# Minibinder variants against a cyclic nucleotide-binding domain-containing protein

Target, a cyclic nucleotide-binding domain-containing protein (possibly a single domain of it): MKELIDNLCQLTVKRQIHWDTIDNLNIHGMPYSQQFQHILPDKSFFAKSGDRIFIVLYGEVRDFIRLQTVKHYFLQELIGDDIHKVNASEHDIIKLHTIITIT

Starting binder, 93 residues: NSFEERAEQLITEILRDYVSSFGVSNFTDKHYNIIFKEAKKRMLKKAKKRIKAHGGKISLKELLRELAIPIADTVMELYAEQGAIADAEEAAQ

Predicted complex (target, then binder):
């Protein structure tokens, strides 16, 4: 999975893949952004690559005990009609998300 | 000059946000600060070299595109180094 993420990072900086916010993503005729609590749609992205759609989800949960915001990152792919969680380290997903937001 | 100042501010903001994105249970503020300060030092040096290599004719957007992967790689390397230190500190307790 690290190889996939490194490839997505390379495609992103080379402008060979286009990321859009999940505000514009509909799955099964429904806005995908509406299916989550704590996910920030304007900081979560999707991109089409052939028959696959990659989805990078970003969420924030306020920790009221420590007075801190906890950040959560997920990578998914949509193949056909099915969404699959990509089993990658959080560090690699954060890297991809950061590169998407920088470019 | 004002372009280099804007580039420095933007890179600093990116690094501050990116370094803070990792939740590592055995890190203290010291570990995060070391990563941030060293990453900033290295990336500002690289930014200056890239600006000079383009004769000052590079947009901030294009500069960040050239630096995006180096930023990520530098931070990840420093995290691995501080992770080993933090693990050793925890084991010594």
């Amino acid at each position: 999975m690290k190889e996939l993420i490194d490839n997505l990072c390379q495609l992103t900086v080379k402008r060979q893949i286009h990321w859009d916010t999940i505000d514009n993503l509909n799955i099964h005729g429904m806005p995908y952004s509406q299916q989550f609590q704590h996910i920030l749609p304007d900081k979560s992205f999707f991109a089409k690559s052939g028959d696959r759609i990659f989805i990078v989800l970003y969420g924030e949960v306020r920790d009221f005990i420590r007075l801190q915001t906890v950040k959560h990152y997920f990578l998914q792919e949509l193949i056909g009609d099915d969404i699959h969680k990509v089993n990658a380290s959080e560090h690699d997903i954060i890297k991809l998300h950061t590169i998407i937001t920088i470019t | 000059n004002s372009f280099e100042e804007r580039a420095e501010q933007l890179i600093t903001e990116i690094l501050r946000d990116y370094v803070s994105s990792f939740g590592v249970s055995n890190f203290t503020d010291k570990h995060y600060n070391i990563i941030f300060k060293e990453a900033k030092k290295r990336m500002l040096k690289k930014a200056k070299k890239r600006i000079k290599a383009h004769g000052g004719k590079i947009s901030l957007k294009e500069l960040l595109r050239e630096l995006a992967i180096p930023i990520a790689d530098t931070v990840m390397e420093l995290y691995a180094e501080q992770g080993a230190i933090a693990d050793a500190e925890e084991a010594a307790q």

The site centres on a helical stretch of the target carrying H91, I94, K95, T98, I99 and I102. Target strand residues T69, V70, K71 and Y73 form one flank, and C9, Q10, V13, R15 and T103 form the other. The binder meets this surface with helix 1, the loop after it, and helix 3.

All structures here are predictions, and the binding changes reflect a computational model's assessment of them rather than measurements. Each candidate makes one mutation in the baseline, the best binder so far, and is compared with it.

## Helix 1 and the adjoining loop

G23Q adds a side chain to a binder loop position with no consistent target contact. The candidate is predicted to bind more tightly and becomes the baseline. The glutamine grazes target T69, V70 and K71, so its reach and polar tip may suit the exposed edge of this strand.

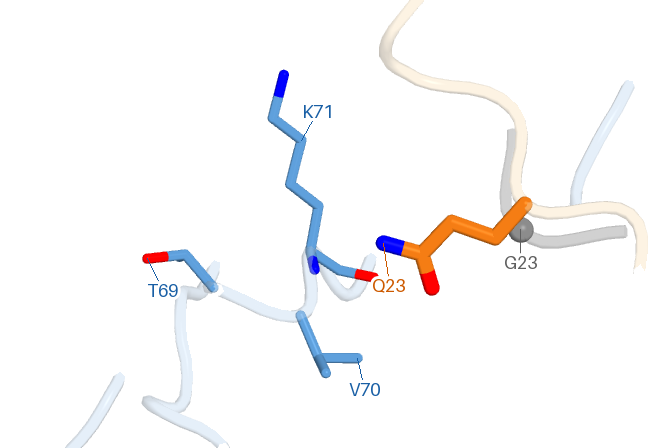
G23Q beside target T69, V70 and K71, with the old side chain in gray, the new one in orange and target residues in blue. Throughout, dashed lines are the polar contacts of just the one model drawn; a bond that most other predictions lack is treated as absent in the text.

L10R puts a charge in helix 1, where the leucine has no regular partner on the target. It is predicted to be neutral, and the baseline keeps L10. Arginine finds no partner either, which probably explains the indifference.

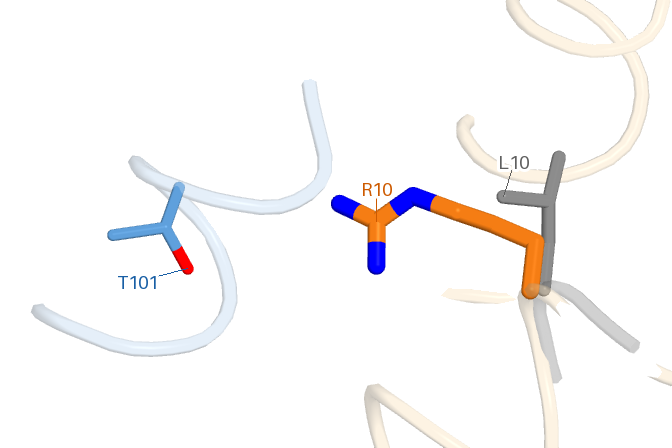
L10R, shown with target T101.

## Helix 3 opposite target V13

I69K places lysine where the binder's isoleucine rests against target Q10 and V13. The modelled interface deteriorates sharply, and the mutation is dropped. The complex cannot be placed reliably, so no new contacts can be described. A plausible cause is the cost of pushing a charge against the nonpolar surface around target V13.

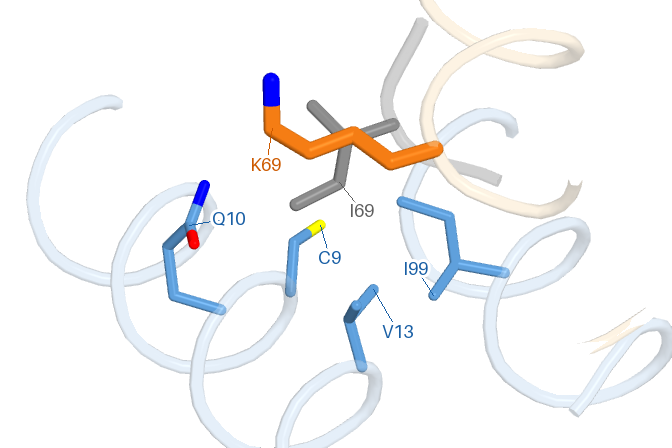
I69K with target C9, Q10, V13 and I99.

I69V trims one carbon from the same side chain lying against target Q10 and V13. This candidate is predicted to bind more weakly, so I69 stays. Valine only brushes target Q10, V13 and I99, suggesting that the position needs reach as well as hydrophobic character.

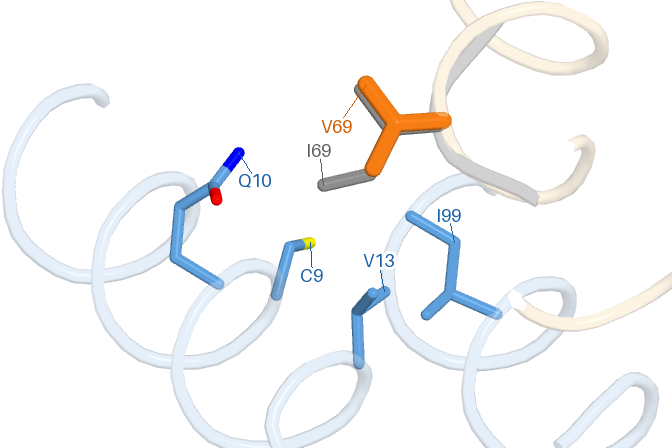
I69V with target C9, Q10, V13 and I99.

## Along the central target helix

Y18F removes the hydroxyl from a helix 1 ring that lies on target I94, K95 and T98. Predicted binding is essentially unchanged, and the baseline stands. Phenylalanine keeps the same partners, so the hydroxyl appears dispensable. Binder S21 also regains a hydrogen bond to target Y73, without evident benefit.

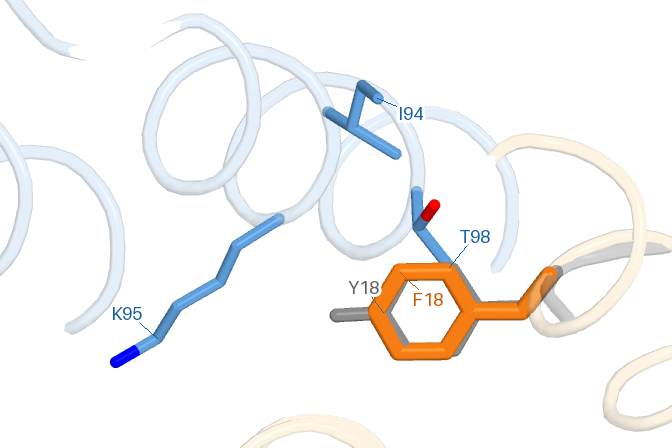
Y18F beside target I94, K95 and T98.

L64M exchanges a helix 3 leucine touching target I102 for a more flexible side chain. The modelled interface holds level, and L64 is retained. Methionine also meets target I102, and the two similarly sized nonpolar residues probably do the same job.

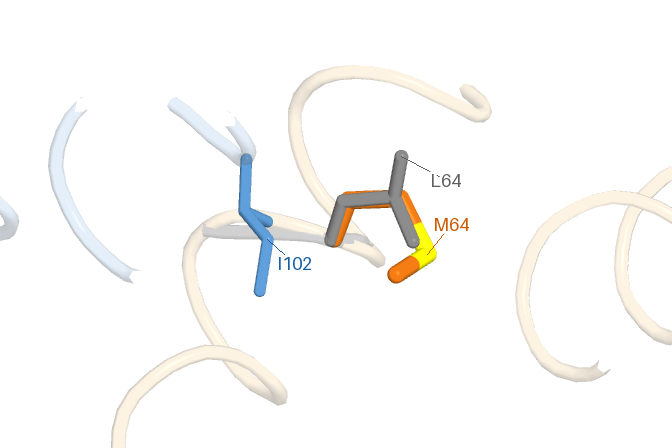
L64M next to target I102.

## The edges of the site

Q23I makes the binder loop more hydrophobic where glutamine lightly contacts target T69, V70 and K71. The mutation is expected to hurt, and Q23 remains. Isoleucine manages only a glancing contact with target V70. Shorter, branched and without a hydrogen-bonding tip, it is probably a poorer match for the strand.

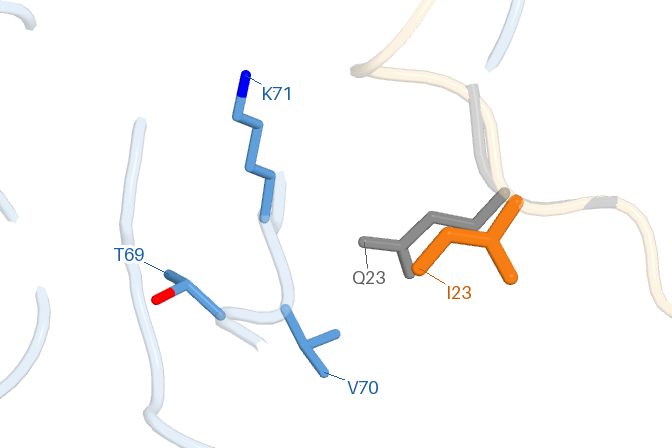
Q23I beside target T69, V70 and K71.

Y79V shrinks a helix 3 tyrosine that has no persistent contact with the target. The modelled interface improves, and V79 joins Q23 in the baseline. Valine just reaches target H91, a contact too faint to explain the result. Removing the bulky ring may let this end of the helix settle more comfortably.

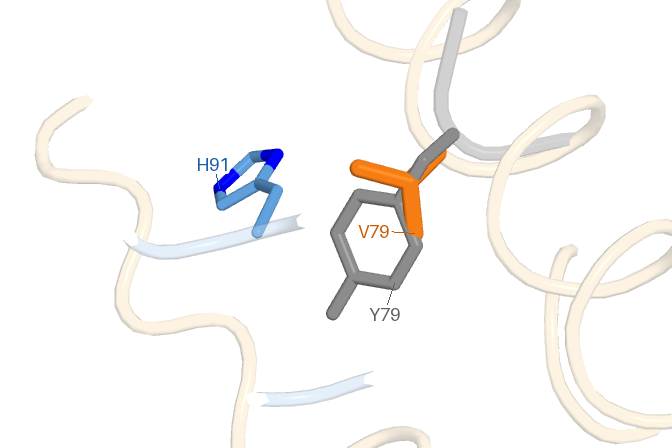
Y79V near target H91.

## Around target H91 and I94

Y18F is now made in the updated baseline, again altering the ring that sits against target I94, K95 and T98. It is predicted to be neutral and is not kept. The ring's partners are unchanged, which again suggests little role for the hydroxyl.

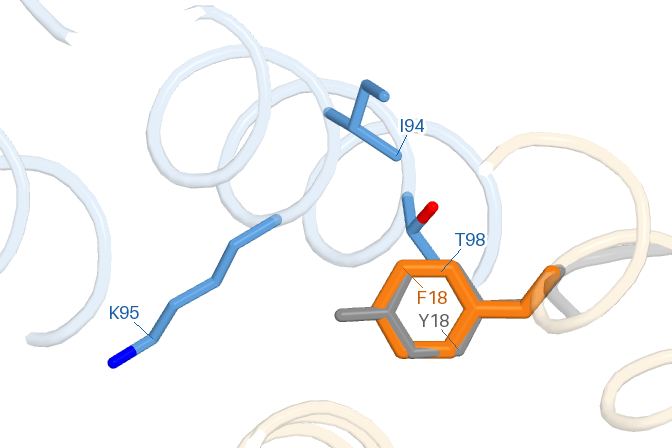
Y18F with target I94, K95 and T98.

F22I replaces the binder loop's aromatic contact with target H91 and I94 by a branched aliphatic residue. Predicted binding stays about the same, and the baseline keeps F22. Isoleucine holds on to target H91 alone. Elsewhere, binder Q23 and A72 lose their packing against target K71 and I99, respectively, and binder D73 loses its salt bridge to target K95. A substantial nonpolar side chain may be enough here, and that salt bridge seems not to be essential.

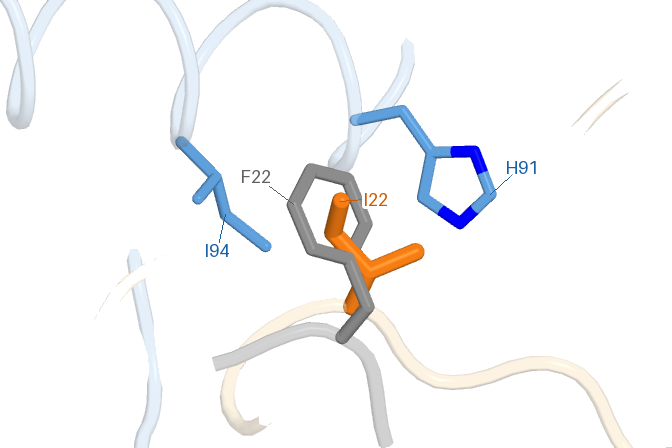
F22I beside target H91 and I94.

Y18V removes the whole ring that spans target I94, K95 and T98. The candidate is predicted to bind more tightly, so the baseline now carries V18, Q23 and V79. Valine contacts only target T98, but helix 3 also adjusts: binder I69 trades target Q10 for I99, binder I71 meets target I102, and binder K61 is no longer near the like charge of target R15. Since phenylalanine makes no difference, ring bulk is the likely issue, with a smaller residue letting neighbouring parts of the binder seat better.

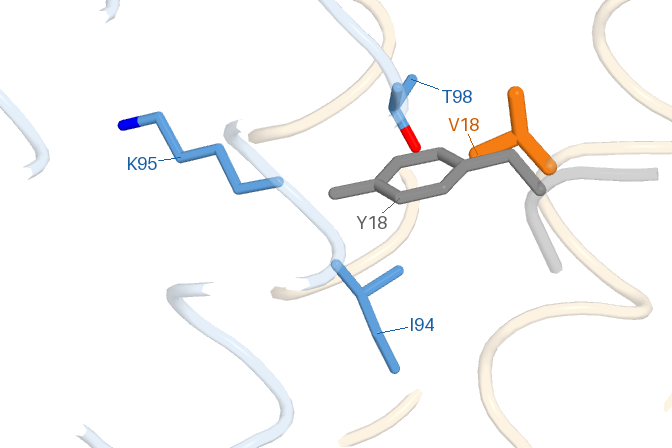
Y18V with target I94, K95 and T98.

M76Y introduces a ring in helix 3 where methionine leans on target H91 and K95. It is expected neither to help nor to hurt, and M76 stays. Tyrosine contacts target H91 and D92 and hydrogen-bonds to the latter. Binder A72 gains target T98, while binder I69 exchanges target C9 for Q10. The new hydrogen bond may do little more than replace bonds to water.

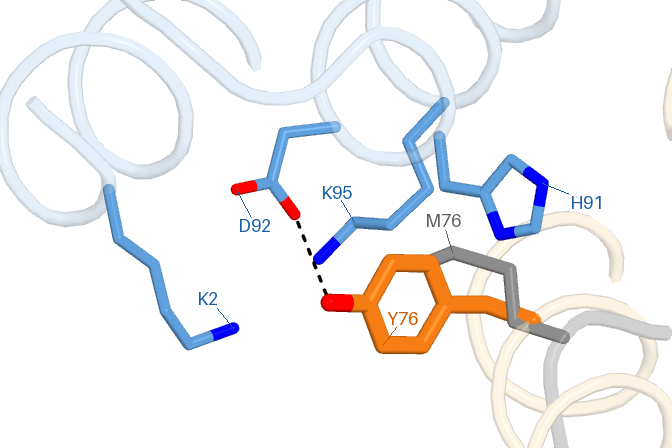
M76Y with target K2, H91, D92 and K95.

## The flanks at target Y73 and T103

S21A deletes the helix 1 hydroxyl that hydrogen-bonds to target Y73. The mutation is predicted to be neutral, leaving the baseline as it is. Alanine lightly touches target K71, Y73 and I94, and binder Q23 loses its packing against target V70. The serine's hydrogen bond apparently brings little net benefit.

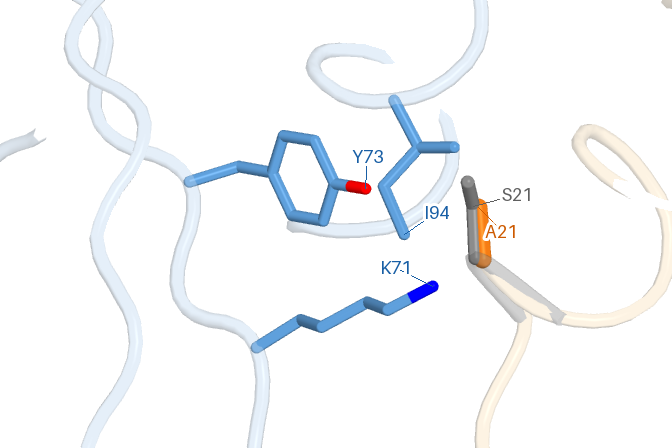
S21A beside target K71, Y73 and I94.

A68L enlarges a helix 3 alanine that sits against target I99 and I102. The modelled interface deteriorates, and A68 is kept. Leucine reaches target V13, I102 and T103, while binder V18, I69 and M76 pick up target I102, Q10 and I94, respectively. However, binder I14 loses target I102, binder V18 loses target T98, and binder S20 no longer hydrogen-bonds to target K71. The extra bulk probably acts as a wedge that displaces helix 1.

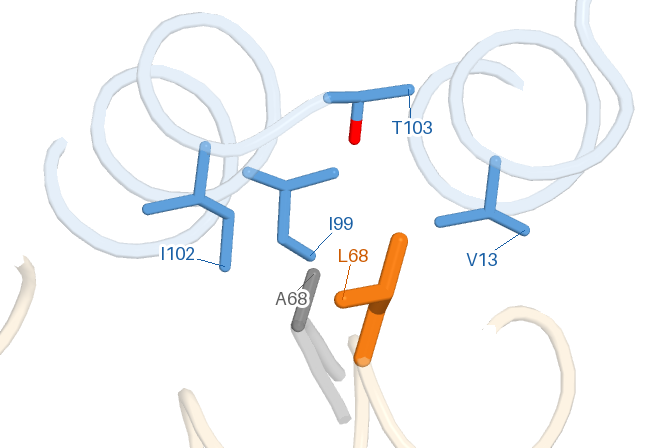
A68L with target V13, I99, I102 and T103.

S21T adds a methyl group to the binder serine that hydrogen-bonds to target Y73. This candidate is predicted to bind more weakly and is set aside. Threonine skims target Y73 and I94 without making the bond, and binder Q23 and A72 lose their packing against target V70 and K95, respectively. Alanine gives up the same bond at no apparent cost, so the likelier problem is threonine's branching, which may crowd the site or strain the helix.

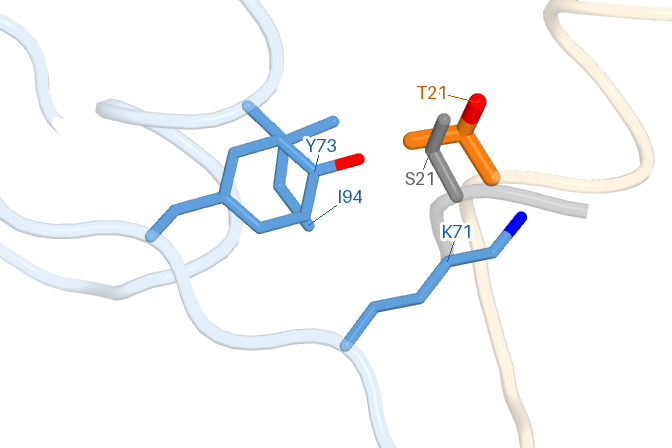
S21T beside target K71, Y73 and I94.

F22S puts a small polar residue in place of the binder ring covering target H91 and I94. It is predicted to be strongly deleterious, and F22 remains. Serine makes only a faint contact with target K71. Binder S20, S21 and Q23 lose their respective hydrogen bonds to target K71, Y73 and the T69 backbone, although binder A72 and M76 gain target T98 and I94. Given that isoleucine is tolerated, nonpolar bulk here probably anchors the loop and positions its neighbours.

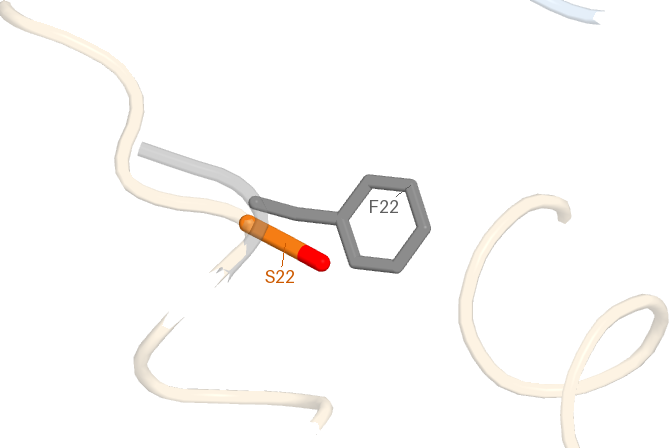
F22S, with the old binder superimposed on the new pose and no target residue near enough to draw.

R65E reverses the charge of a helix 3 arginine that lies against target T103 and the similarly positive R15. The mutation is expected to hurt, and the baseline keeps R65. Glutamate forms a salt bridge with target R15, but binder K61 now brings its own positive charge against that residue. Binder V18 gains target I102, while binder F22 loses target H91, and binder S20 and S21 lose their hydrogen bonds to target K71 and Y73. The local charge pair seems to come at the price of a poorer fit across the site.

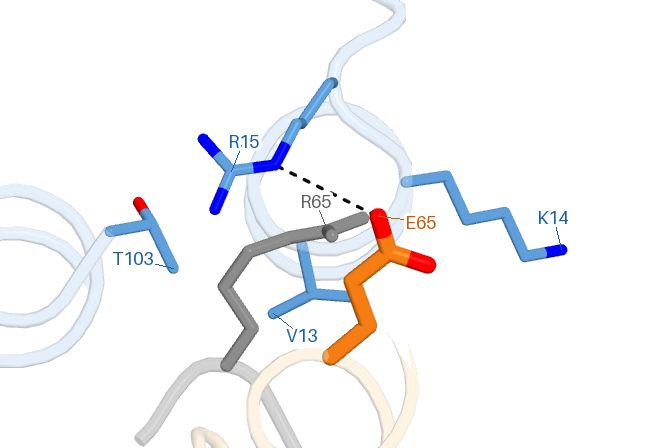
R65E with target V13, K14, R15 and T103.

## The whole interface

The best design combines Y18V, G23Q and Y79V. Its interface is modelled with confidence, and it is predicted to bind much more tightly than the starting binder.

Final sequence: NSFEERAEQLITEILRDVVSSFQVSNFTDKHYNIIFKEAKKRMLKKAKKRIKAHGGKISLKELLRELAIPIADTVMELVAEQGAIADAEEAAQ

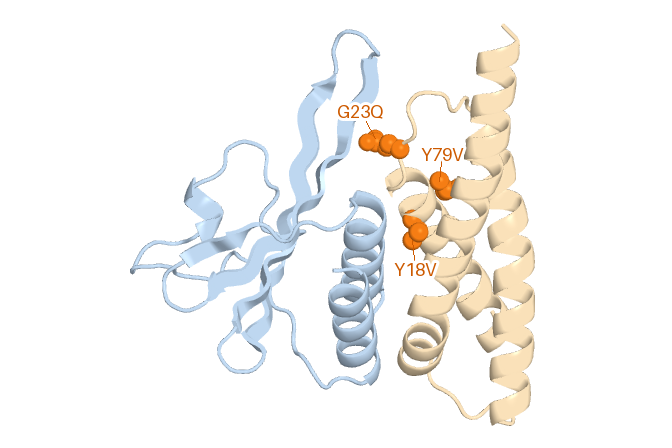
The final complex, with the target in pale blue, the binder in pale orange and side chains that differ from the start as orange spheres.

The predictions favor a closely fitted nonpolar face with anchors at binder positions 22 and 69. Position 22 suits phenylalanine, which covers target H91 and I94, and it tolerates isoleucine. Position 69 prefers isoleucine, set against target C9, V13 and I99. Compact residues are favored at binder V18, A68 and V79, with serine or alanine at 21. Binder I14, I71, A72 and M76 complete the packing along the central target helix.

At the strand edge, the predictions favor glutamine at binder position 23, which in the final model hydrogen-bonds to the backbone of target T69 and K71. On the opposite flank, they prefer arginine to glutamate at binder position 65, despite the nearby target R15.

The binder changes they argue against are lysine or a shorter side chain at 69, a small polar residue at 22, branching close to the backbone at 21 or 23, added bulk at 68, an aromatic ring at 18 and tyrosine at 79. An extra hydrogen bond or salt bridge is not expected to guarantee tighter binding, so each is best judged by what happens to the fit of the whole interface.